# Antibody variants against a bacterial tRNA-binding protein

The starting design is an antibody Fv that sits against the loops and neighbouring strands of its target, a bacterial tRNA-binding protein.

Target: MDQTQPPDPIAIDDFLKLDVRVGTIVEAAPIPQARRPAYRLVIDLGPALGLKKSSAQVTVRYTPETLVGRQVLCVVNLPPRQVGPVRSEVLTLGVPDGDGAVVLIAPERAVPNGGRLY

Starting design: VH: QVQLVQSGAEVKKPGASVKVSCKASGYTFTDHKINWVRQAPGQGLEWMGWINLKTGYTDYAQKVQGRVTMTADTSTSTAYMDLRSLRSDDTAVYYCARLYLTPEQDKIDVWGQGTTVTVSS VL: DIVMTQTPLSLSVTPGQPASISCKSSQSLYFGYGKTYFYWYLQKPGQPPQLLIYEISKRYSGVPDRFSGSGSGTDFTLKISRVEAEDVGIYYCMQSSFTSDTFGQGTKVEIK

Predicted complex (target, then binder):
Amino acid sequence: MDQTQPPDPIAIDDFLKLDVRVGTIVEAAPIPQARRPAYRLVIDLGPALGLKKSSAQVTVRYTPETLVGRQVLCVVNLPPRQVGPVRSEVLTLGVPDGDGAVVLIAPERAVPNGGRLY
Amino acid sequence: QVQLVQSGAEVKKPGASVKVSCKASGYTFTDHKINWVRQAPGQGLEWMGWINLKTGYTDYAQKVQGRVTMTADTSTSTAYMDLRSLRSDDTAVYYCARLYLTPEQDKIDVWGQGTTVTVSS
Amino acid sequence: DIVMTQTPLSLSVTPGQPASISCKSSQSLYFGYGKTYFYWYLQKPGQPPQLLIYEISKRYSGVPDRFSGSGSGTDFTLKISRVEAEDVGIYYCMQSSFTSDTFGQGTKVEIK
């Protein structure tokens, strides 16, 4: 995002269109077929949404072992995308650190899976 | 000083095979990927596939799936593209190109000089 | 596969005048994490393609600042503020956000 010019304002109803949920990573594995380094994640998004797959480019700061059990935030209302053999159903959210590597976004404390960002 | 140097021009008959080489220098060969792109005479660029040089994994364009094999020899820093069952519409200039990948940059930045393959009776 | 559509397909420019090339993708090229894998190449006569712009707007090393890229989502633009004789050739957009790379059909830029 270009930070030299702020974007135009949106309405609060535009923010509410975005559906972001808390989930827990229950599986993580490399995607050797991905063009860019990525992990296949399986994320428990609670009883209503269940398990969802996500392709996440988080290989710089994380390993599969450090990812499993971690809570994350996911956008759940985007069209799925195909990344190699992985159908990515949700977008796992992150922010760049000082070197540009992805750092995951999580709730400050453990919360029930499926909670919606507000 | 990063260079990709390709093998010389080839003339082939329909039904034959061609193997184009692409020798890399000036960087650590396995740190980045190699793309293959072709260009028929007077036409635009057409992606053919890529190879991961650490794992050997490949992904090919649908139009050439089943007829192409991309390989590499890490001891000589050389990538290869083998196209089989040649047709006249495979006549093209074939390019290899480096996909440079770091956390900060993602670019296809260095191209080989091209290898002309002519398929005619 | 993603279809990349360039307009115009041919452009004849008086030296020193600006030029603008549009490229539209058949779907959004943004895949999260602040990156859009969209590129501009110039192919001069008899040469391989050379990279001009990567990640929408980043100039490759050695590319003059008269070249600029912009866009988002599905709509992208290359601008040349003052066309010079050395800028003659065919310009291609390319996306690399999916498993297949795809190129636009090319825009031939000539000096008139």

Every structure and outcome here is computed, with nothing measured. Numbering runs sequentially along each chain.

Target R35 forms a salt bridge with light-chain D101 and rests against heavy-chain K33, W50 and L99. Target R36 pairs with heavy-chain D106, and light-chain S96 hydrogen-bonds to both arginines. Light-chain F31 meets target R81, while light-chain Y33 lies among target A56, Q57, L91 and V102.

Each round alters the parent sequence, the best design so far.

## Round 1

What follows from heavy-chain I to D at position 108, in CDR-H3?

Prediction: Modelled binding is essentially unchanged, so the parent sequence stays. Isoleucine only grazes target R35, and aspartate finds no lasting partner. The pose shifts: heavy-chain D106 loses its salt bridge to target R36, while heavy-chain N35 gains a hydrogen bond to target R35.

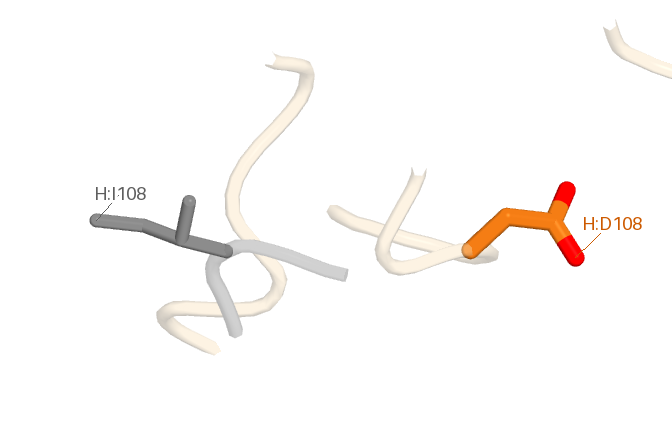
Heavy-chain I to D at position 108 appears with the old binder overlaid on the new pose, old side chain gray and new orange; target residues, blue elsewhere, are too distant to draw. Here and below, any dashes link polar atoms that lie close in one sampled model; the description keeps to bonds found in a majority of the models.

## Round 2

How do light-chain F to L at position 31 and Y to T at position 33 fare in CDR-L1?

Prediction: The modelled interaction gets weaker. Leucine loses the backbone hydrogen bond and most packing with target R81. Threonine keeps target Q57 but gives up tyrosine's hydrophobic neighbours and its hydrogen bond to the target T92 backbone.

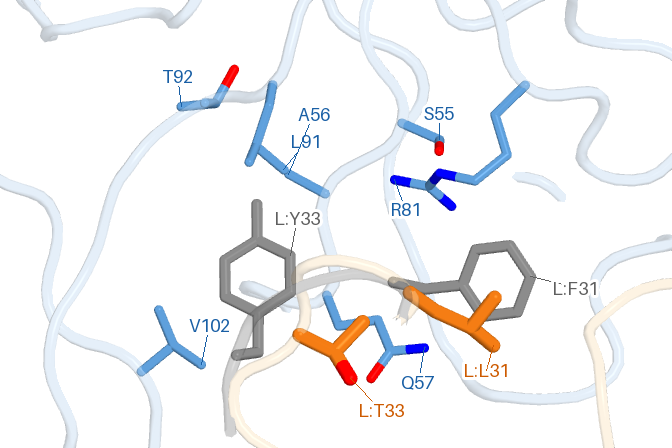
Light-chain F to L at position 31 and Y to T at position 33, with target Q57, R81 and L91.

## Round 3

What about heavy-chain D to Q at position 106 with light-chain Y to L at position 33?

Prediction: This variant is far less likely to bind, by the model, and has no reliable placement. Glutamine lacks the charge that pairs with target R36, and leucine lacks the hydroxyl for target T92. Either loss could contribute.

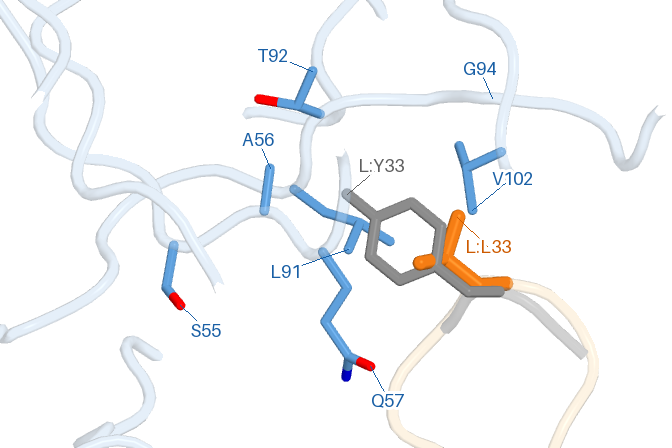
Light-chain Y to L at position 33, with target Q57, L91 and T92.

## Round 4

What happens with heavy-chain E to M at position 104 and light-chain Y to F at position 30?

Prediction: Computed binding stays about level. Methionine turns a glancing contact with target D99 into packing, and the phenylalanine backbone hydrogen-bonds to target R81, which tyrosine only brushes. Neither swap is kept.

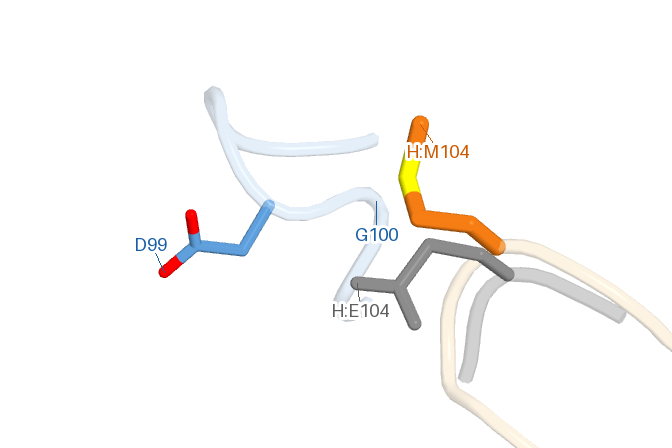
Heavy-chain E to M at position 104, with target D99 and G100.

## Round 5

What does light-chain D to G at position 101 do in CDR-L3?

Prediction: It is predicted to destabilize the complex greatly, and no dependable pose emerges. Glycine cannot form aspartate's salt bridge with target R35, suggesting that this charge pair anchors the interface.

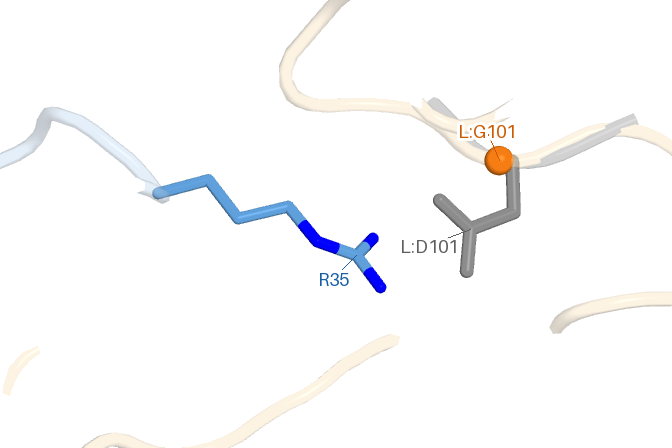
Light-chain D to G at position 101, overlaid on the earlier pose beside target R35.

## Round 6

How does heavy-chain Y to A at position 57 combine with light-chain Y to S at position 39?

Prediction: Modelled binding hardly moves, and the parent sequence stands. Alanine touches target P32 instead of Q33, while serine drops the hydrogen bond to target R36. New contacts, including heavy-chain W50 against target Q33, may compensate.

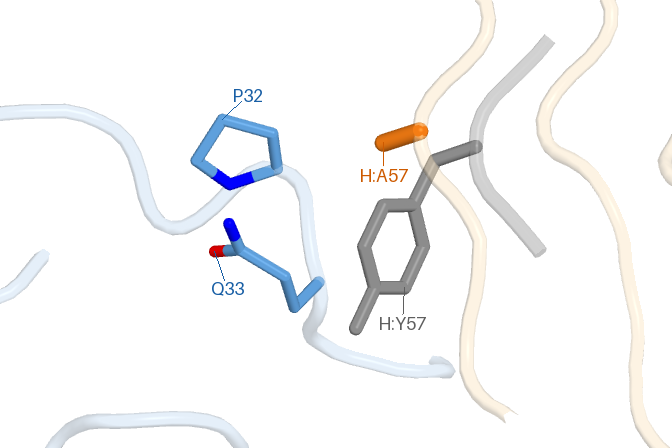
Heavy-chain Y to A at position 57, with target P32 and Q33.

## Round 7

What comes of light-chain F to L at position 31 with Y to V at position 33?

Prediction: The pair is predicted to weaken binding. These smaller side chains may cover target R81 and the L91 patch less well than the rings, but the pose is too uncertain to tell.

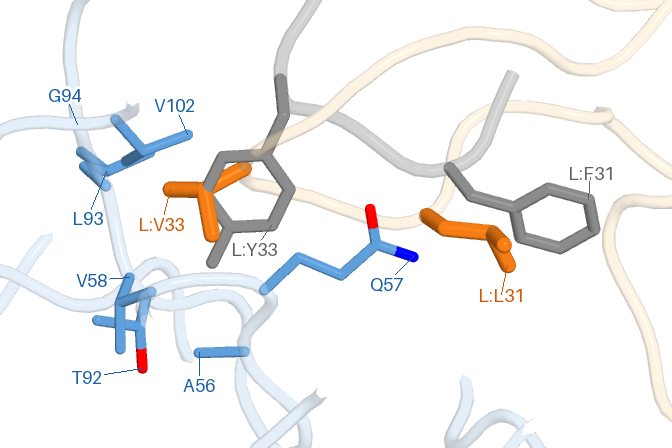
Light-chain F to L at position 31 and Y to V at position 33, with target Q57, T92 and V102.

## Round 8

What results from heavy-chain D to S at position 106 and light-chain Y to L at position 37?

Prediction: The modelled interaction gets much weaker, with no trustworthy pose. Both original residues hold target R36, by charge and packing respectively, and tyrosine also hydrogen-bonds to target Q57. Removing them together plausibly leaves that arginine poorly supported.

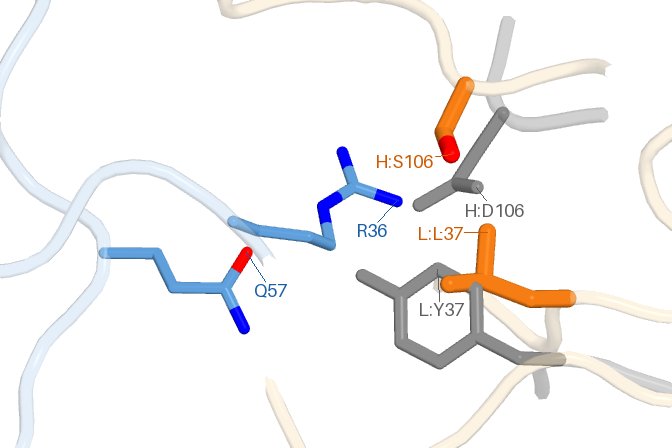
Heavy-chain D to S at position 106 and light-chain Y to L at position 37, with target R36 and Q57.

## Round 9

How do heavy-chain E to T at position 104 and light-chain Y to T at position 33 fare?

Prediction: Expected binding is roughly unchanged, so neither is kept. Heavy-chain position 104 still skims target D99, and light-chain T33 retains only target Q57. This hints that replacing light-chain F31 matters in round 2, though no variant isolates it.

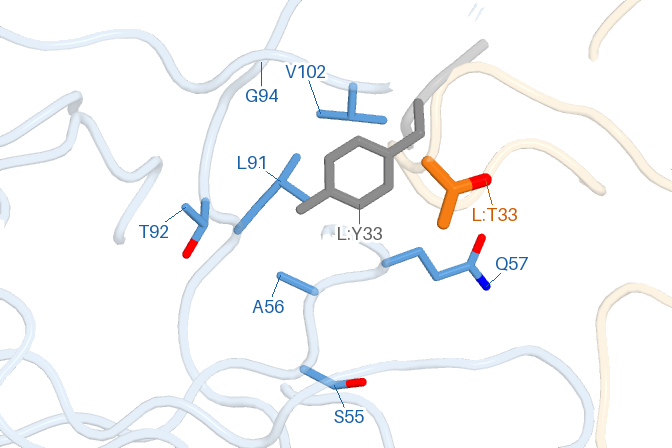
Light-chain Y to T at position 33, with target A56, Q57 and L91.

## Round 10

What is the effect of light-chain F to Q at position 98, in CDR-L3?

Prediction: The swap is predicted to strengthen binding and joins the parent sequence. Phenylalanine has no stable contact, whereas glutamine hydrogen-bonds to the backbone of target R35 and R36 and lies against R36 and V83. Its amide, both donor and acceptor, appears to suit the exposed loop backbone. Elsewhere, heavy-chain N35 gains a hydrogen bond to target R35 as heavy-chain K33 loses one.

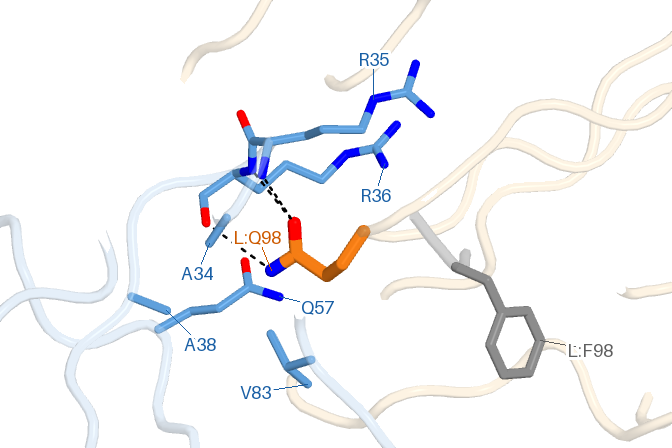
Light-chain F to Q at position 98, with the old binder overlaid on the new pose beside target R35, R36 and V83.

## Round 11

What about heavy-chain P to N at position 103 with light-chain S to Y at position 28?

Prediction: Binding becomes less likely, by the model. Proline's packing against target G100 gives way to faint contacts, and light-chain position 28 loses its backbone hydrogen bond to target R81. Their effects cannot be separated.

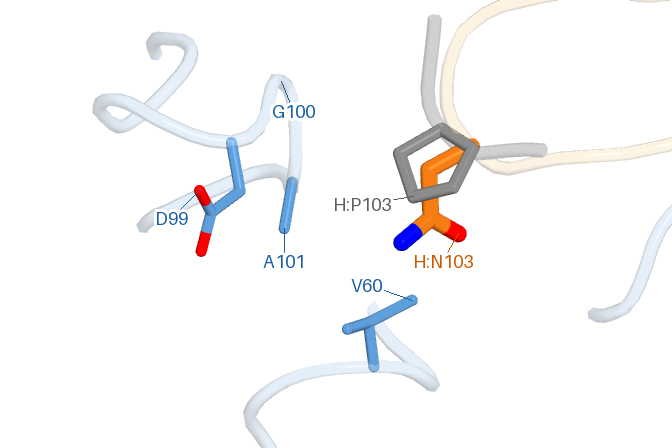
Heavy-chain P to N at position 103, with target V60, D99 and G100.

## Round 12

What follows from heavy-chain P to S at position 103 and light-chain Y to T at position 33?

Prediction: Together they are predicted to destabilize the complex. Serine lets go of target G100, and threonine scarcely reaches target Q57. Losing proline's rigidity may also loosen CDR-H3.

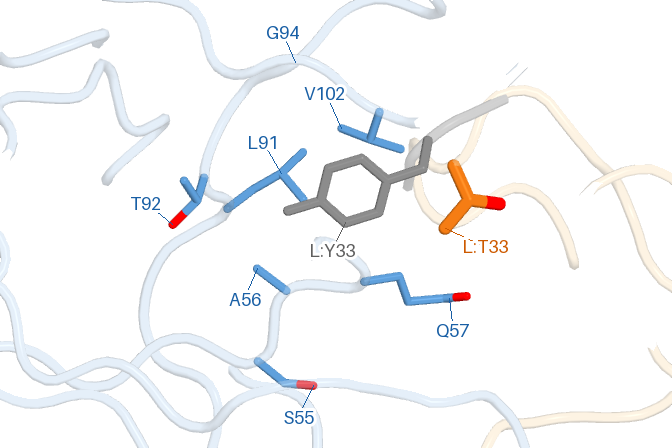
Light-chain Y to T at position 33, with target Q57, T92 and V102.

## Round 13

What happens with light-chain Y to E at position 30 and F to Y at position 31?

Prediction: Computed binding is sharply reduced. Glutamate loses a faint contact with target R81, while the new tyrosine keeps R81 and adds L91. Heavy-chain N35 and L101 lose contacts with target R35 and R36, but these changes hardly explain so large a drop.

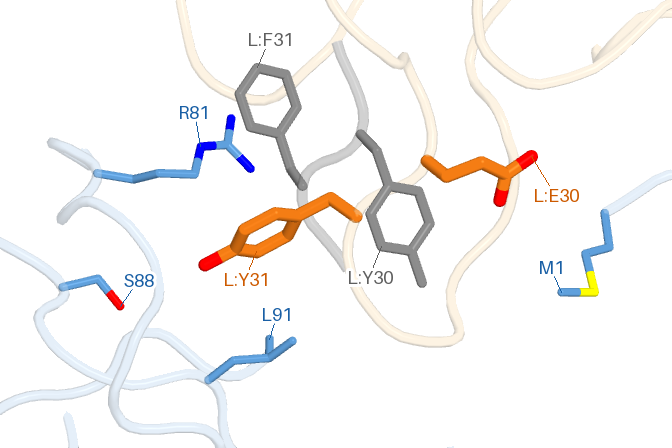
Light-chain Y to E at position 30 and F to Y at position 31, with target R81 and L91.

## Round 14

How do heavy-chain K to N at position 33 and E to K at position 104 fare?

Prediction: The modelled interaction gets stronger, and both swaps carry forward. Heavy-chain position 33 only brushes target R35 before and after. The new lysine keeps contact with target D99, adds G100 and hydrogen-bonds to the G98 backbone. Removing positive charge near an arginine and adding it near an aspartate could each help.

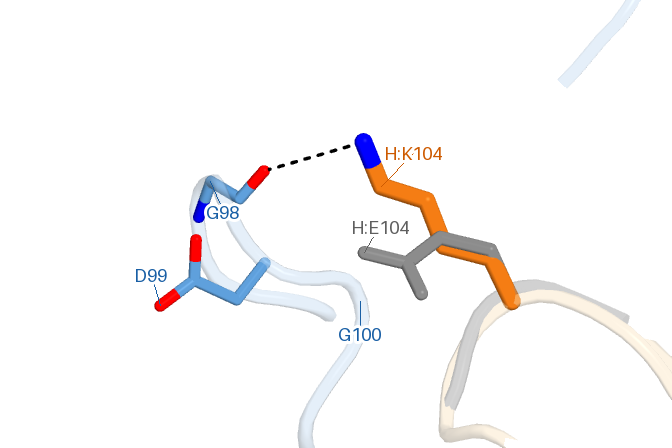
Heavy-chain E to K at position 104, with target G98, D99 and G100.

## Round 15

What does heavy-chain P to E at position 103 do?

Prediction: It is predicted to weaken binding. Glutamate trades target G100 for V60 and a salt bridge with R61, but approaches the like-charged D99. Heavy-chain K104 also loses its bond to target G98. With rounds 11 and 12, this suggests proline holds a useful loop shape.

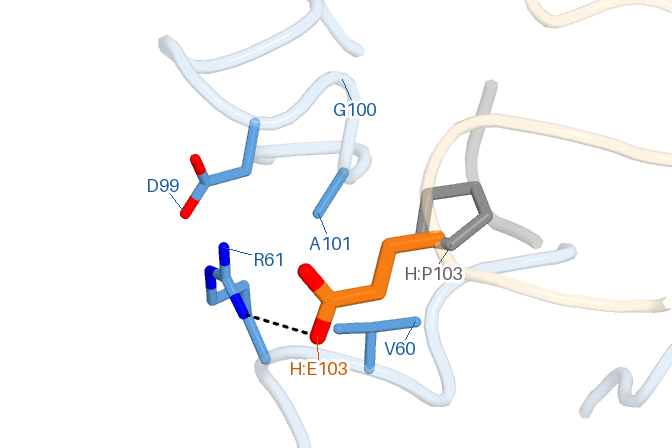
Heavy-chain P to E at position 103, with target V60, R61 and D99.

## Round 16

What comes of heavy-chain L to T at position 101 with light-chain Y to T at position 33?

Prediction: Modelled binding is improved, and both swaps enter the parent sequence. Heavy-chain T101 touches target R36 less than leucine does, and light-chain T33 keeps only target Q57. Heavy-chain N33 gains a hydrogen bond to the target R35 backbone, but the contacts otherwise leave the gain unexplained.

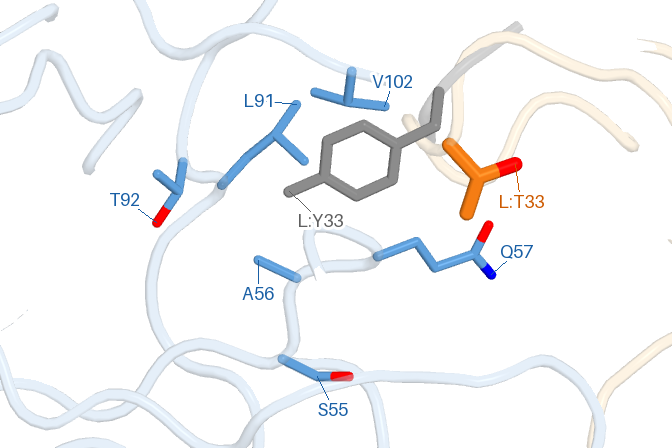
Light-chain Y to T at position 33, with target Q57, L91 and V102.

## Round 17

What results from light-chain S to Y at position 96 and D to P at position 101?

Prediction: The variant is much less likely to bind, by the model. Tyrosine leans on target R35 but forfeits serine's side-chain hydrogen bonds to R35 and R36, and proline removes the R35 salt bridge. A replacement bridge from heavy-chain D59 apparently cannot compensate.

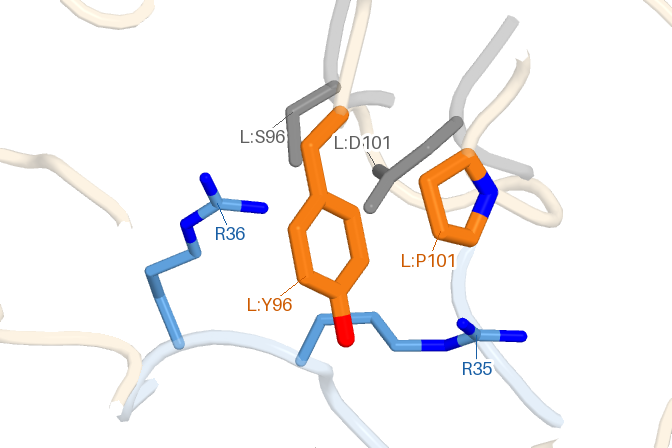
Light-chain S to Y at position 96 and D to P at position 101, with target R35 and R36.

## What the target wants

The round 16 design ranks highest and is predicted to bind far better than the start. It carries heavy-chain N33, T101 and K104 with light-chain T33 and Q98.

Final design: VH: QVQLVQSGAEVKKPGASVKVSCKASGYTFTDHNINWVRQAPGQGLEWMGWINLKTGYTDYAQKVQGRVTMTADTSTSTAYMDLRSLRSDDTAVYYCARLYTTPKQDKIDVWGQGTTVTVSS VL: DIVMTQTPLSLSVTPGQPASISCKSSQSLYFGTGKTYFYWYLQKPGQPPQLLIYEISKRYSGVPDRFSGSGSGTDFTLKISRVEAEDVGIYYCMQSSQTSDTFGQGTKVEIK

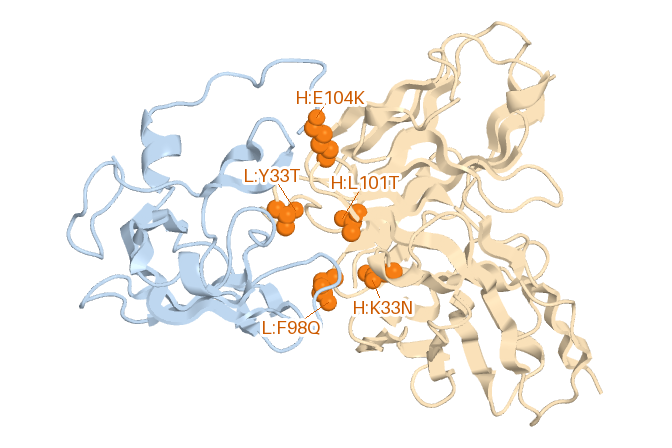
The final complex shows the target in pale blue, the binder in pale orange and side chains that differ from the start as orange spheres.

The predictions favor a polar, acidic cradle for target R35 and R36. Light-chain D101 and heavy-chain D106 supply the charges, with the clearer evidence for D101. The small light-chain S96 and the amide of light-chain Q98 supply hydrogen bonds, while heavy-chain W50 and light-chain Y37 lay aromatic rings against the arginines.

Farther out, the model favors proline at heavy-chain position 103. Paired swaps also point to lysine at heavy-chain position 104, beside target D99, and phenylalanine at light-chain position 31, against target R81. Light-chain position 33 need not be aromatic, although outcomes with threonine vary with the accompanying swaps.

The predictions argue against removing the arginines' acidic partners, replacing the CDR-H3 proline, or assuming that an added contact means a better design.